# Interface variants of a nanobody against a PTS EIIB type-4 domain-containing protein

Target, from Bacillota (possibly one domain of the protein): MGIIVCRVDDRLIHGQVATSWIRGNNIEVVVVVDDRIAKDATQLSILKVAAPAEVKVYAQSVEKFTEKYKMGILDKYRTMLVFENVYAPLALVENGIPIKTLNLGGMRFKDGRKQITKALSVSEEEERAIHKLHELGVDLEHRQVMADNKVDVMTLL

Starting nanobody: QVQLVESGGGLVQAGGSLRLSCAASGFTFRDYFLWWYRQAPGKEREWVAAINAGADVTWYADSVKGRFTISRDNAKNTVYLQMNSLKPEDTAVYYCNVLVRRPGGGAEEYWGQGTQVTVSA

Modelled complex:
Amino acid sequence: MGIIVCRVDDRLIHGQVATSWIRGNNIEVVVVVDDRIAKDATQLSILKVAAPAEVKVYAQSVEKFTEKYKMGILDKYRTMLVFENVYAPLALVENGIPIKTLNLGGMRFKDGRKQITKALSVSEEEERAIHKLHELGVDLEHRQVMADNKVDVMTLL
Amino acid sequence: QVQLVESGGGLVQAGGSLRLSCAASGFTFRDYFLWWYRQAPGKEREWVAAINAGADVTWYADSVKGRFTISRDNAKNTVYLQMNSLKPEDTAVYYCNVLVRRPGGGAEEYWGQGTQVTVSA
Repeated sequence: MGIIVCRVDDRLIHGQVATSWIRGNNIEVVVVVDDRIAKDATQLSILKVAAPAEVKVYAQSVEKFTEKYKMGILDKYRTMLVFENVYAPLALVENGIPIKTLNLGGMRFKDGRKQITKALSVSEEEERAIHKLHELGVDLEHRQVMADNKVDVMTLL
Repeated sequence: QVQLVESGGGLVQAGGSLRLSCAASGFTFRDYFLWWYRQAPGKEREWVAAINAGADVTWYADSVKGRFTISRDNAKNTVYLQMNSLKPEDTAVYYCNVLVRRPGGGAEEYWGQGTQVTVSA
């Protein structure tokens, strides 16, 4: 049990996530790890509606998630972590949370970002955070759905 | 206000040693990873080493493994880079770096001013 999928998606949970990543991995619990979203009850309600009915959805700060993980609470559940950005997963790795693979599923273009693929755009600061994750031993892949071929993010930078 | 101030750079002959220091303030130093980067003339800034908050795990770029040692003193809010067996290729401005989480989400990256290391043949 434990952490099965770690995904960055700036749309968080939507149909593609629900059908490919959540159901395709028999995920029982989704945790959105984000200090802002953890305090936003309206956002959490929207996320719960977006996820399959059988899946429990939580939003937690980096600190709270770290505490719960170290208490062993996740050991009995197939858990997916969802992040709006690359900074939260970096902070978890810095706290000692074992993230082996991070899927960069969707980071939409906006001012300050350079487009790398149709679904992946990064700023200079985000690129440095991605390199930090890599230097700490995290495998970074890009694909929108599980059925797509994996692309090693480090070959795209 | 977050500040990082590097010192200890200088001119040294190939095969020599230098110890760099980075004094930090304005954040809870003991809670964060500290990073060293370097930038040679005409090149992009590159990662050199990292150390975790507890000072018990370190990471190094392949080009410096076995020659450089990162360490920290959490009581002094200072990170160090011991550079041994220096090569002309190590000539660069060396920067310490930290990524501090912002209230309300995201993070902000801070750099020191840098310290010049010059290794003569």

The site comprises target helix residues Y87, L90, A91, V93, E94, N95, E125, R128, A129, K132, E135 and L136, plus loop residues G96 and G137. Numbering is sequential along each chain, and residues belong to the nanobody unless marked as the target's.

All structures, and all judgments of whether a swap strengthens, weakens or maintains binding, are computed rather than measured. Each variant is made from and compared with the parent sequence, the best design up to that point.

## CDR3 and the edge of CDR2

Variant 1 combines L99->W and G104->K in CDR3, where L99 rests against target L90 and G104 grazes target R36. The calculation strongly disfavors it. No reliable binding mode emerges, perhaps because tryptophan is too bulky for the space against the helices, though the swaps are not separated.

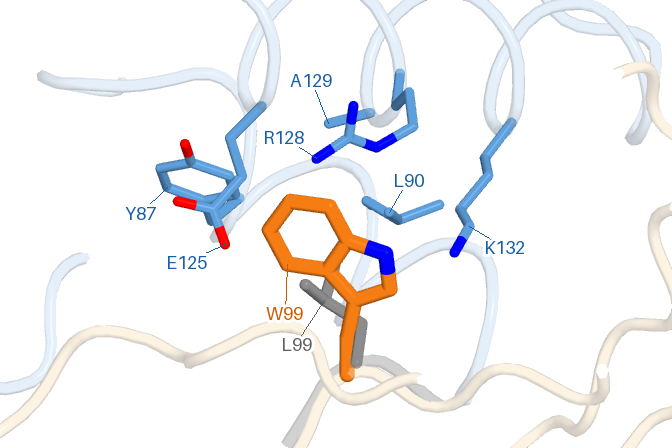
L99->W overlaid on the parent pose near target Y87, L90 and K132, with the old side chain gray, the new one orange and target residues blue. Each close-up shows one of several predicted models, with close polar atoms joined by dashes; the discussion ignores those that don't recur across predictions.

Variant 2 carries A55->G, at a CDR2 position without lasting contact, and A107->G, which removes a CDR3 methyl group lying against target Y87. It is favored and becomes the parent sequence. G107 only brushes that ring, while L99 now packs against it. Glycine may let the loop settle differently, but either swap could be responsible.

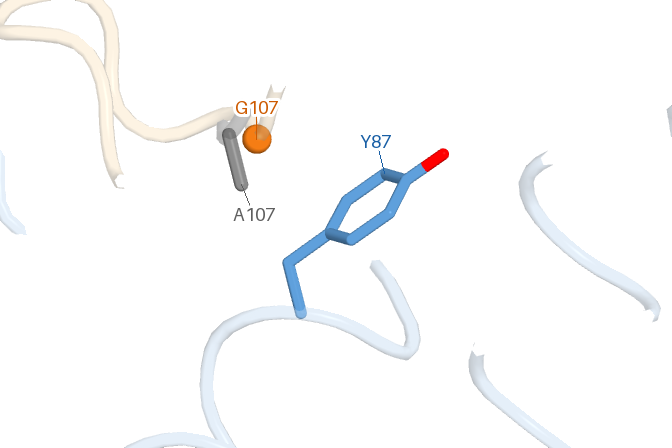
A107->G beside target Y87.

Variant 3 pairs V57->I, at a CDR2 position clear of the target, with E109->D in CDR3. E109 forms salt bridges with target R128 and K132 and a backbone hydrogen bond with target E125. The pair is disfavored. D109 retains only the K132 bridge among these bonds, and framework Y37 loses its hydrogen bond to target K132, suggesting that the shorter acid fits this network less well.

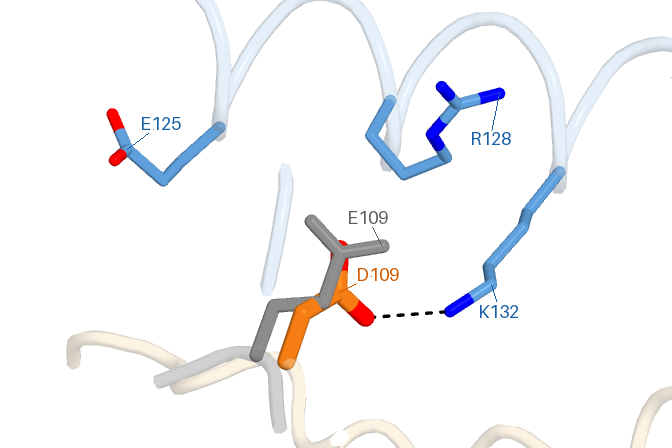
E109->D with target E125, R128 and K132.

In variant 4, E109->D shortens the same bridging acid, while R101->Y replaces a CDR3 arginine that skims target A91 and E94. The calculation is essentially indifferent, so the parent sequence stays. Y101 packs against target Y87 and A91 and D109 keeps both bridges, but target K132 loses its Y37 hydrogen bond and L99 packing. The aromatic contacts may offset those losses.

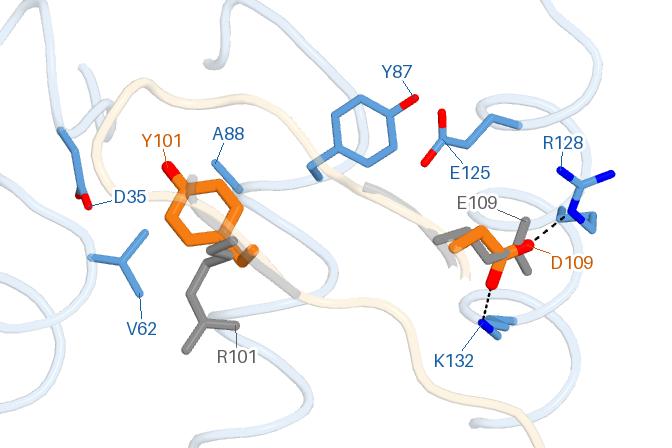
E109->D and R101->Y with target residues including Y87, E125, R128 and K132.

Variant 5 introduces L99->K and G105->Q into CDR3. L99 lies against target Y87 and K132, whereas G105 has no persistent partner. This variant is strongly disfavored and cannot be placed confidently. A positive charge replacing hydrophobic packing beside target K132 is a plausible cause, although Q105 may contribute.

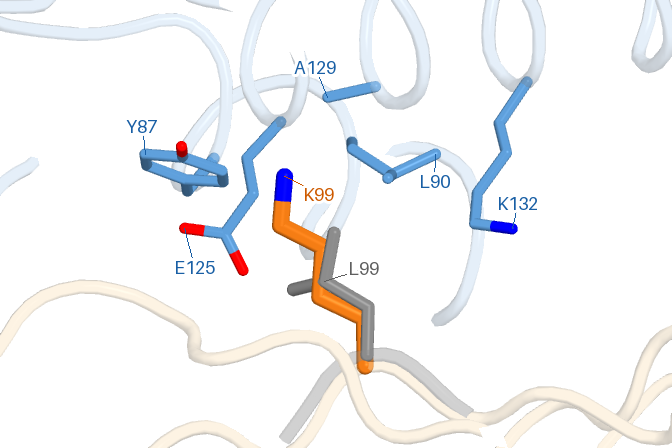
L99->K overlaid on the parent pose near target Y87, L90 and K132.

Variant 6 makes G104->R and G105->S, where only G104 touches the target, lightly, at R36. It is neither favored nor disfavored, and is not retained. R104 still grazes target R36, and S105 brushes target N85 and Y87. At target K132, Y37 trades its hydrogen bond for packing and L99 loses contact. This part of the loop seems peripheral enough to accept polar side chains.

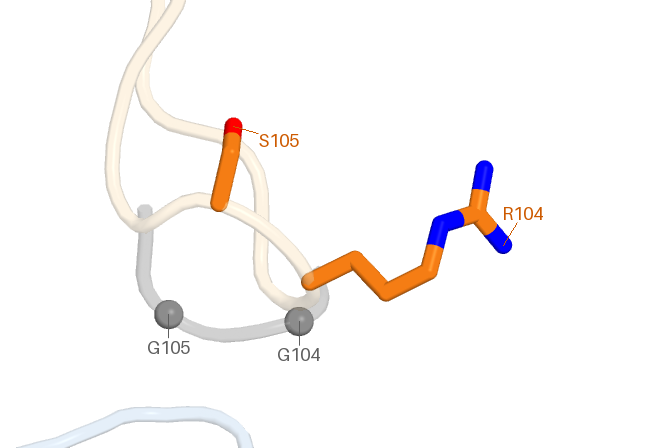
G104->R and G105->S, with the parent overlaid on the new pose and no target residue near enough to draw.

Variant 7 applies E109->D alone to the acid bridging target R128 and K132. The calculation disfavors it. Both bridges survive, but the backbone bond to target E125 disappears, as does L99 packing on target Y87. Aspartate may reach its partners only by shifting the loop, so length appears to matter as well as charge.

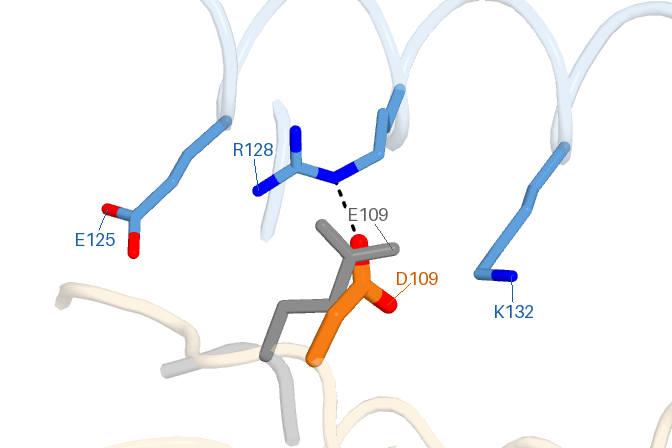
E109->D facing target E125, R128 and K132.

## The CDR1 and CDR2 rim

Variant 8 joins R30->S in CDR1 with V57->I in CDR2; neither old residue holds a contact. Favored by the calculation, it becomes the parent sequence. S30 remains free and I57 just reaches target G96. Elsewhere, Y37 gains a hydrogen bond to target E135, R101 packs against target Y87, and E109 against target K132. The benefit may be indirect and cannot be assigned to either swap.

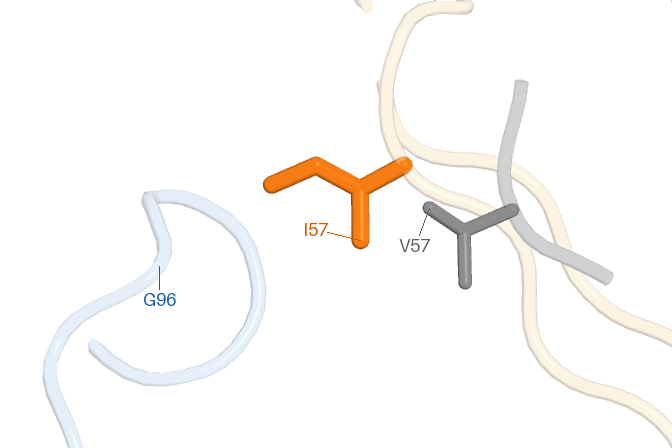
V57->I near target G96.

## CDR3 opposite target Y87, R128 and K132

Variant 9 has G106->N and G107->L. Both glycines lightly touch target Y87, and G107 also skims target E125. The combination is strongly disfavored. It yields no dependable pose, possibly because this stretch needs glycine's small size or backbone freedom.

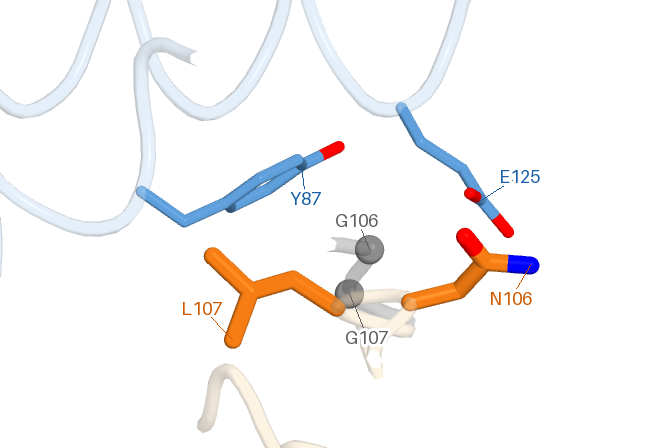
G106->N and G107->L overlaid on the parent pose near target Y87 and E125.

Variant 10, E109->L, replaces the acid that packs and pairs with target R128 and K132. The calculation strongly disfavors this single swap and finds no convincing complex. Leucine can pack but cannot form salt bridges, which suggests that charge pairing is central here.

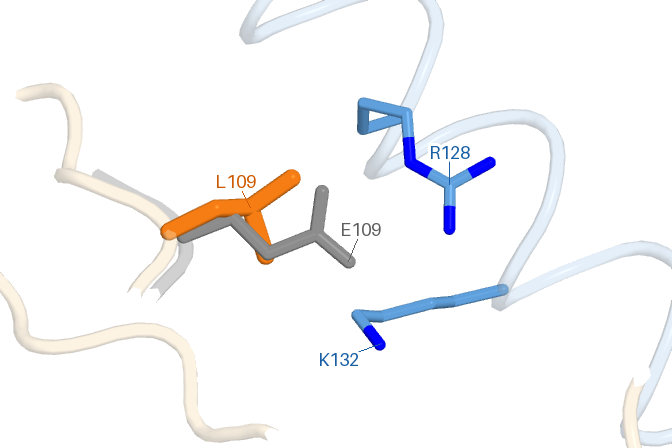
E109->L overlaid on the parent pose beside target R128 and K132.

Variant 11 combines G107->A, at the glycine skimming target Y87 and E125, with E109->D, opposite target R128 and K132. It is strongly disfavored. A107 packs against target Y87 while R101 ceases to, and D109 bridges only target R128. The restored methyl and shortened acid may together unsettle CDR3.

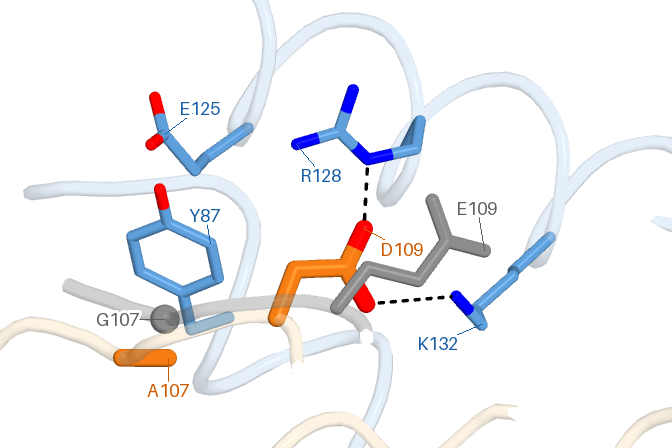
G107->A and E109->D with target Y87, E125, R128 and K132.

## The CDR1 and CDR2 face and the CDR3 glycines

Variant 12 carries I57->K and G106->F, at residues that graze target G96 and Y87, respectively. Strongly disfavored, it has no well-defined pose. A phenyl ring could crowd target Y87, although the lysine's share is unknown.

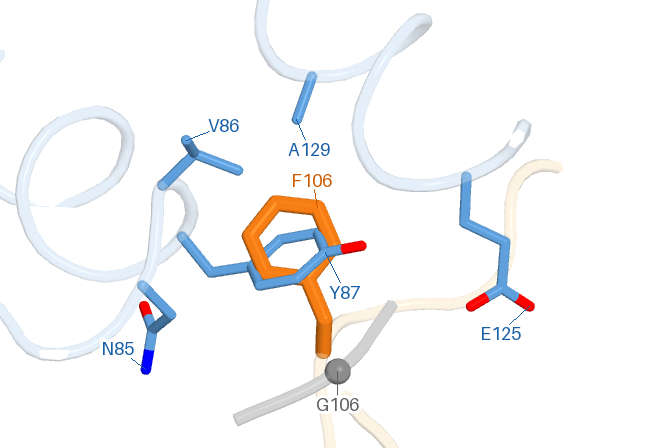
G106->F overlaid on the parent pose near target N85, V86 and Y87.

In variant 13, A50->L enlarges a CDR2 residue just touching target L136, and G106->R replaces a glycine beside target Y87. The calculation strongly disfavors the pair. No trustworthy placement results, and crowding at either position could explain it.

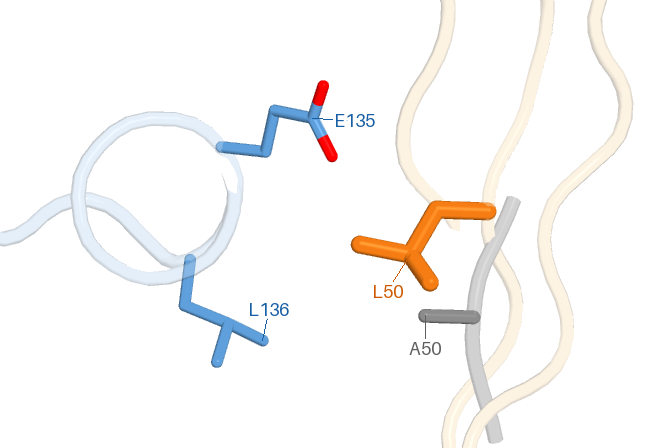
A50->L near target E135 and L136.

Variant 14 makes W35->Q and G107->Y. W35 in CDR1 lies against target K132 and L136, while G107 brushes target Y87 and E125. It is strongly disfavored, leaving the binding mode uncertain. Losing the broad indole surface, adding bulk to CDR3, or both may be responsible.

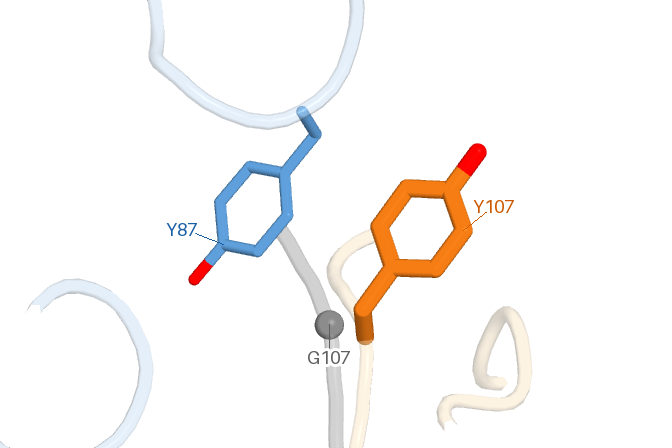
G107->Y overlaid on the parent pose beside target Y87.

Variant 15 puts I57->W and G106->N at the light contacts with target G96 and Y87. The calculation strongly disfavors it. W57 finds no stable partner, and N106 still grazes target Y87. Y37 loses both hydrogen bonds, L99 exchanges target K132 for L90, and framework W111 gains packing on target R128. The interface apparently shifts at the expense of its polar bonds.

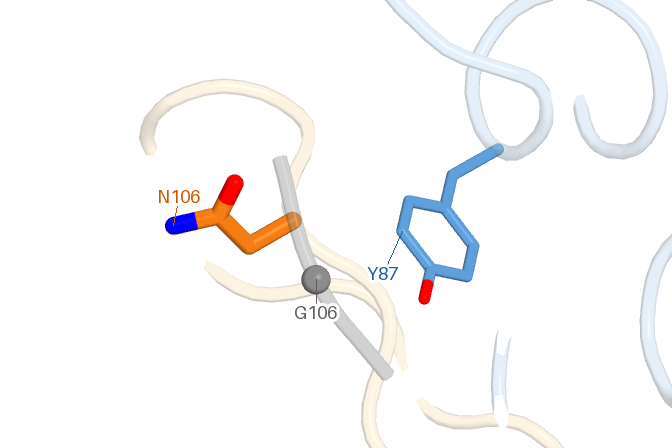
G106->N next to target Y87.

Variant 16, F33->A, removes a CDR1 ring that packs against target E94 and L136. It is strongly favored and becomes the parent sequence. A33 keeps only the contact with target E94, so the contacts do not explain the gain. Possibly the ring hinders the seating of neighboring residues.

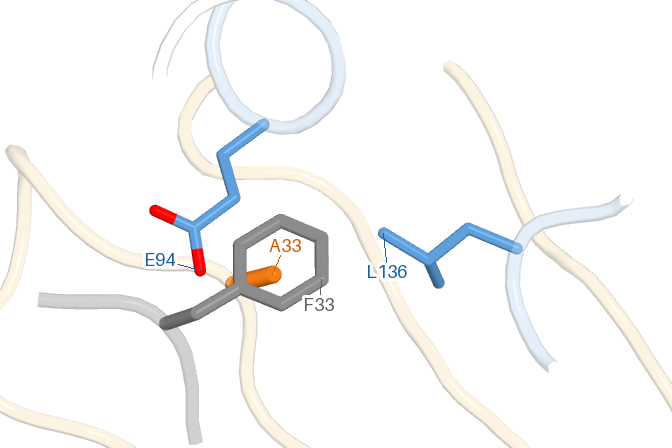
F33->A with target E94 and L136.

Variant 17 combines A33->Y, at the contact with target E94, and G106->A, at the glycine brushing target Y87. It is strongly disfavored and gives no reliable pose. This fits a preference for small size at position 33, but every variant replacing G106 also fares badly, so the cause is unresolved.

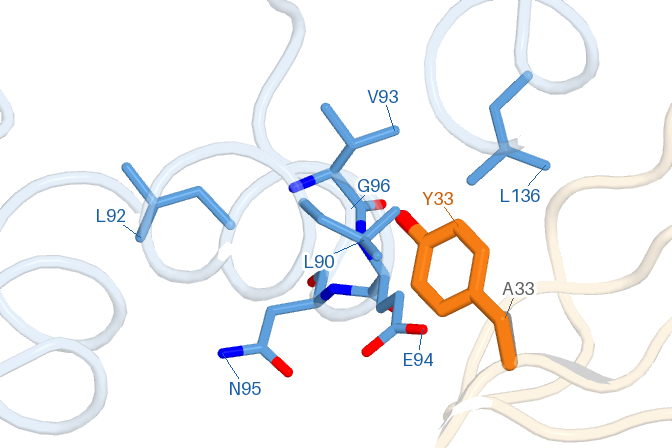
A33->Y overlaid on the parent pose near target V93, E94 and L136.

## The whole interface

The best design is variant 16, which carries R30->S, F33->A, A55->G, V57->I and A107->G. The calculation strongly favors it over the start and models its interface confidently.

Final nanobody: QVQLVESGGGLVQAGGSLRLSCAASGFTFSDYALWWYRQAPGKEREWVAAINAGGDITWYADSVKGRFTISRDNAKNTVYLQMNSLKPEDTAVYYCNVLVRRPGGGGEEYWGQGTQVTVSA

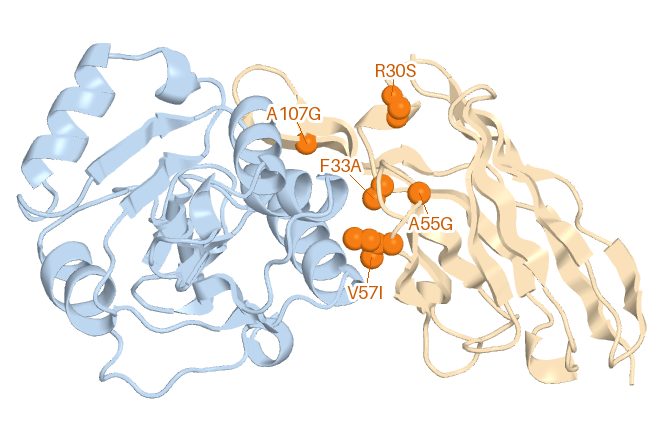
The final complex, with the target pale blue, the nanobody pale orange and side chains that differ from the start as orange spheres.

The predictions favor a binder that surrounds target K132, with glutamate at 109 bridging it and target R128, hydrogen bonds from Y37 and N97, and packing from W35 and L99. Leucine at 99 also meets target Y87 and A129. The aromatics W35, Y37, W47 and W59 cover target E135 and L136, N52 and A53 meet target E94, and R101 and R102 pair with target E94 and E125, respectively, although none of these is tested alone.

The predictions also favor alanine over a ring at 33 and, on the evidence of paired swaps, glycines at 106 and 107, while 104 and 105 tolerate arginine and serine. They argue against shortening or neutralizing E109. Less certainly, because each comes with another swap, they argue against tryptophan or lysine at 57 or 99, leucine at 50, and glutamine in place of W35.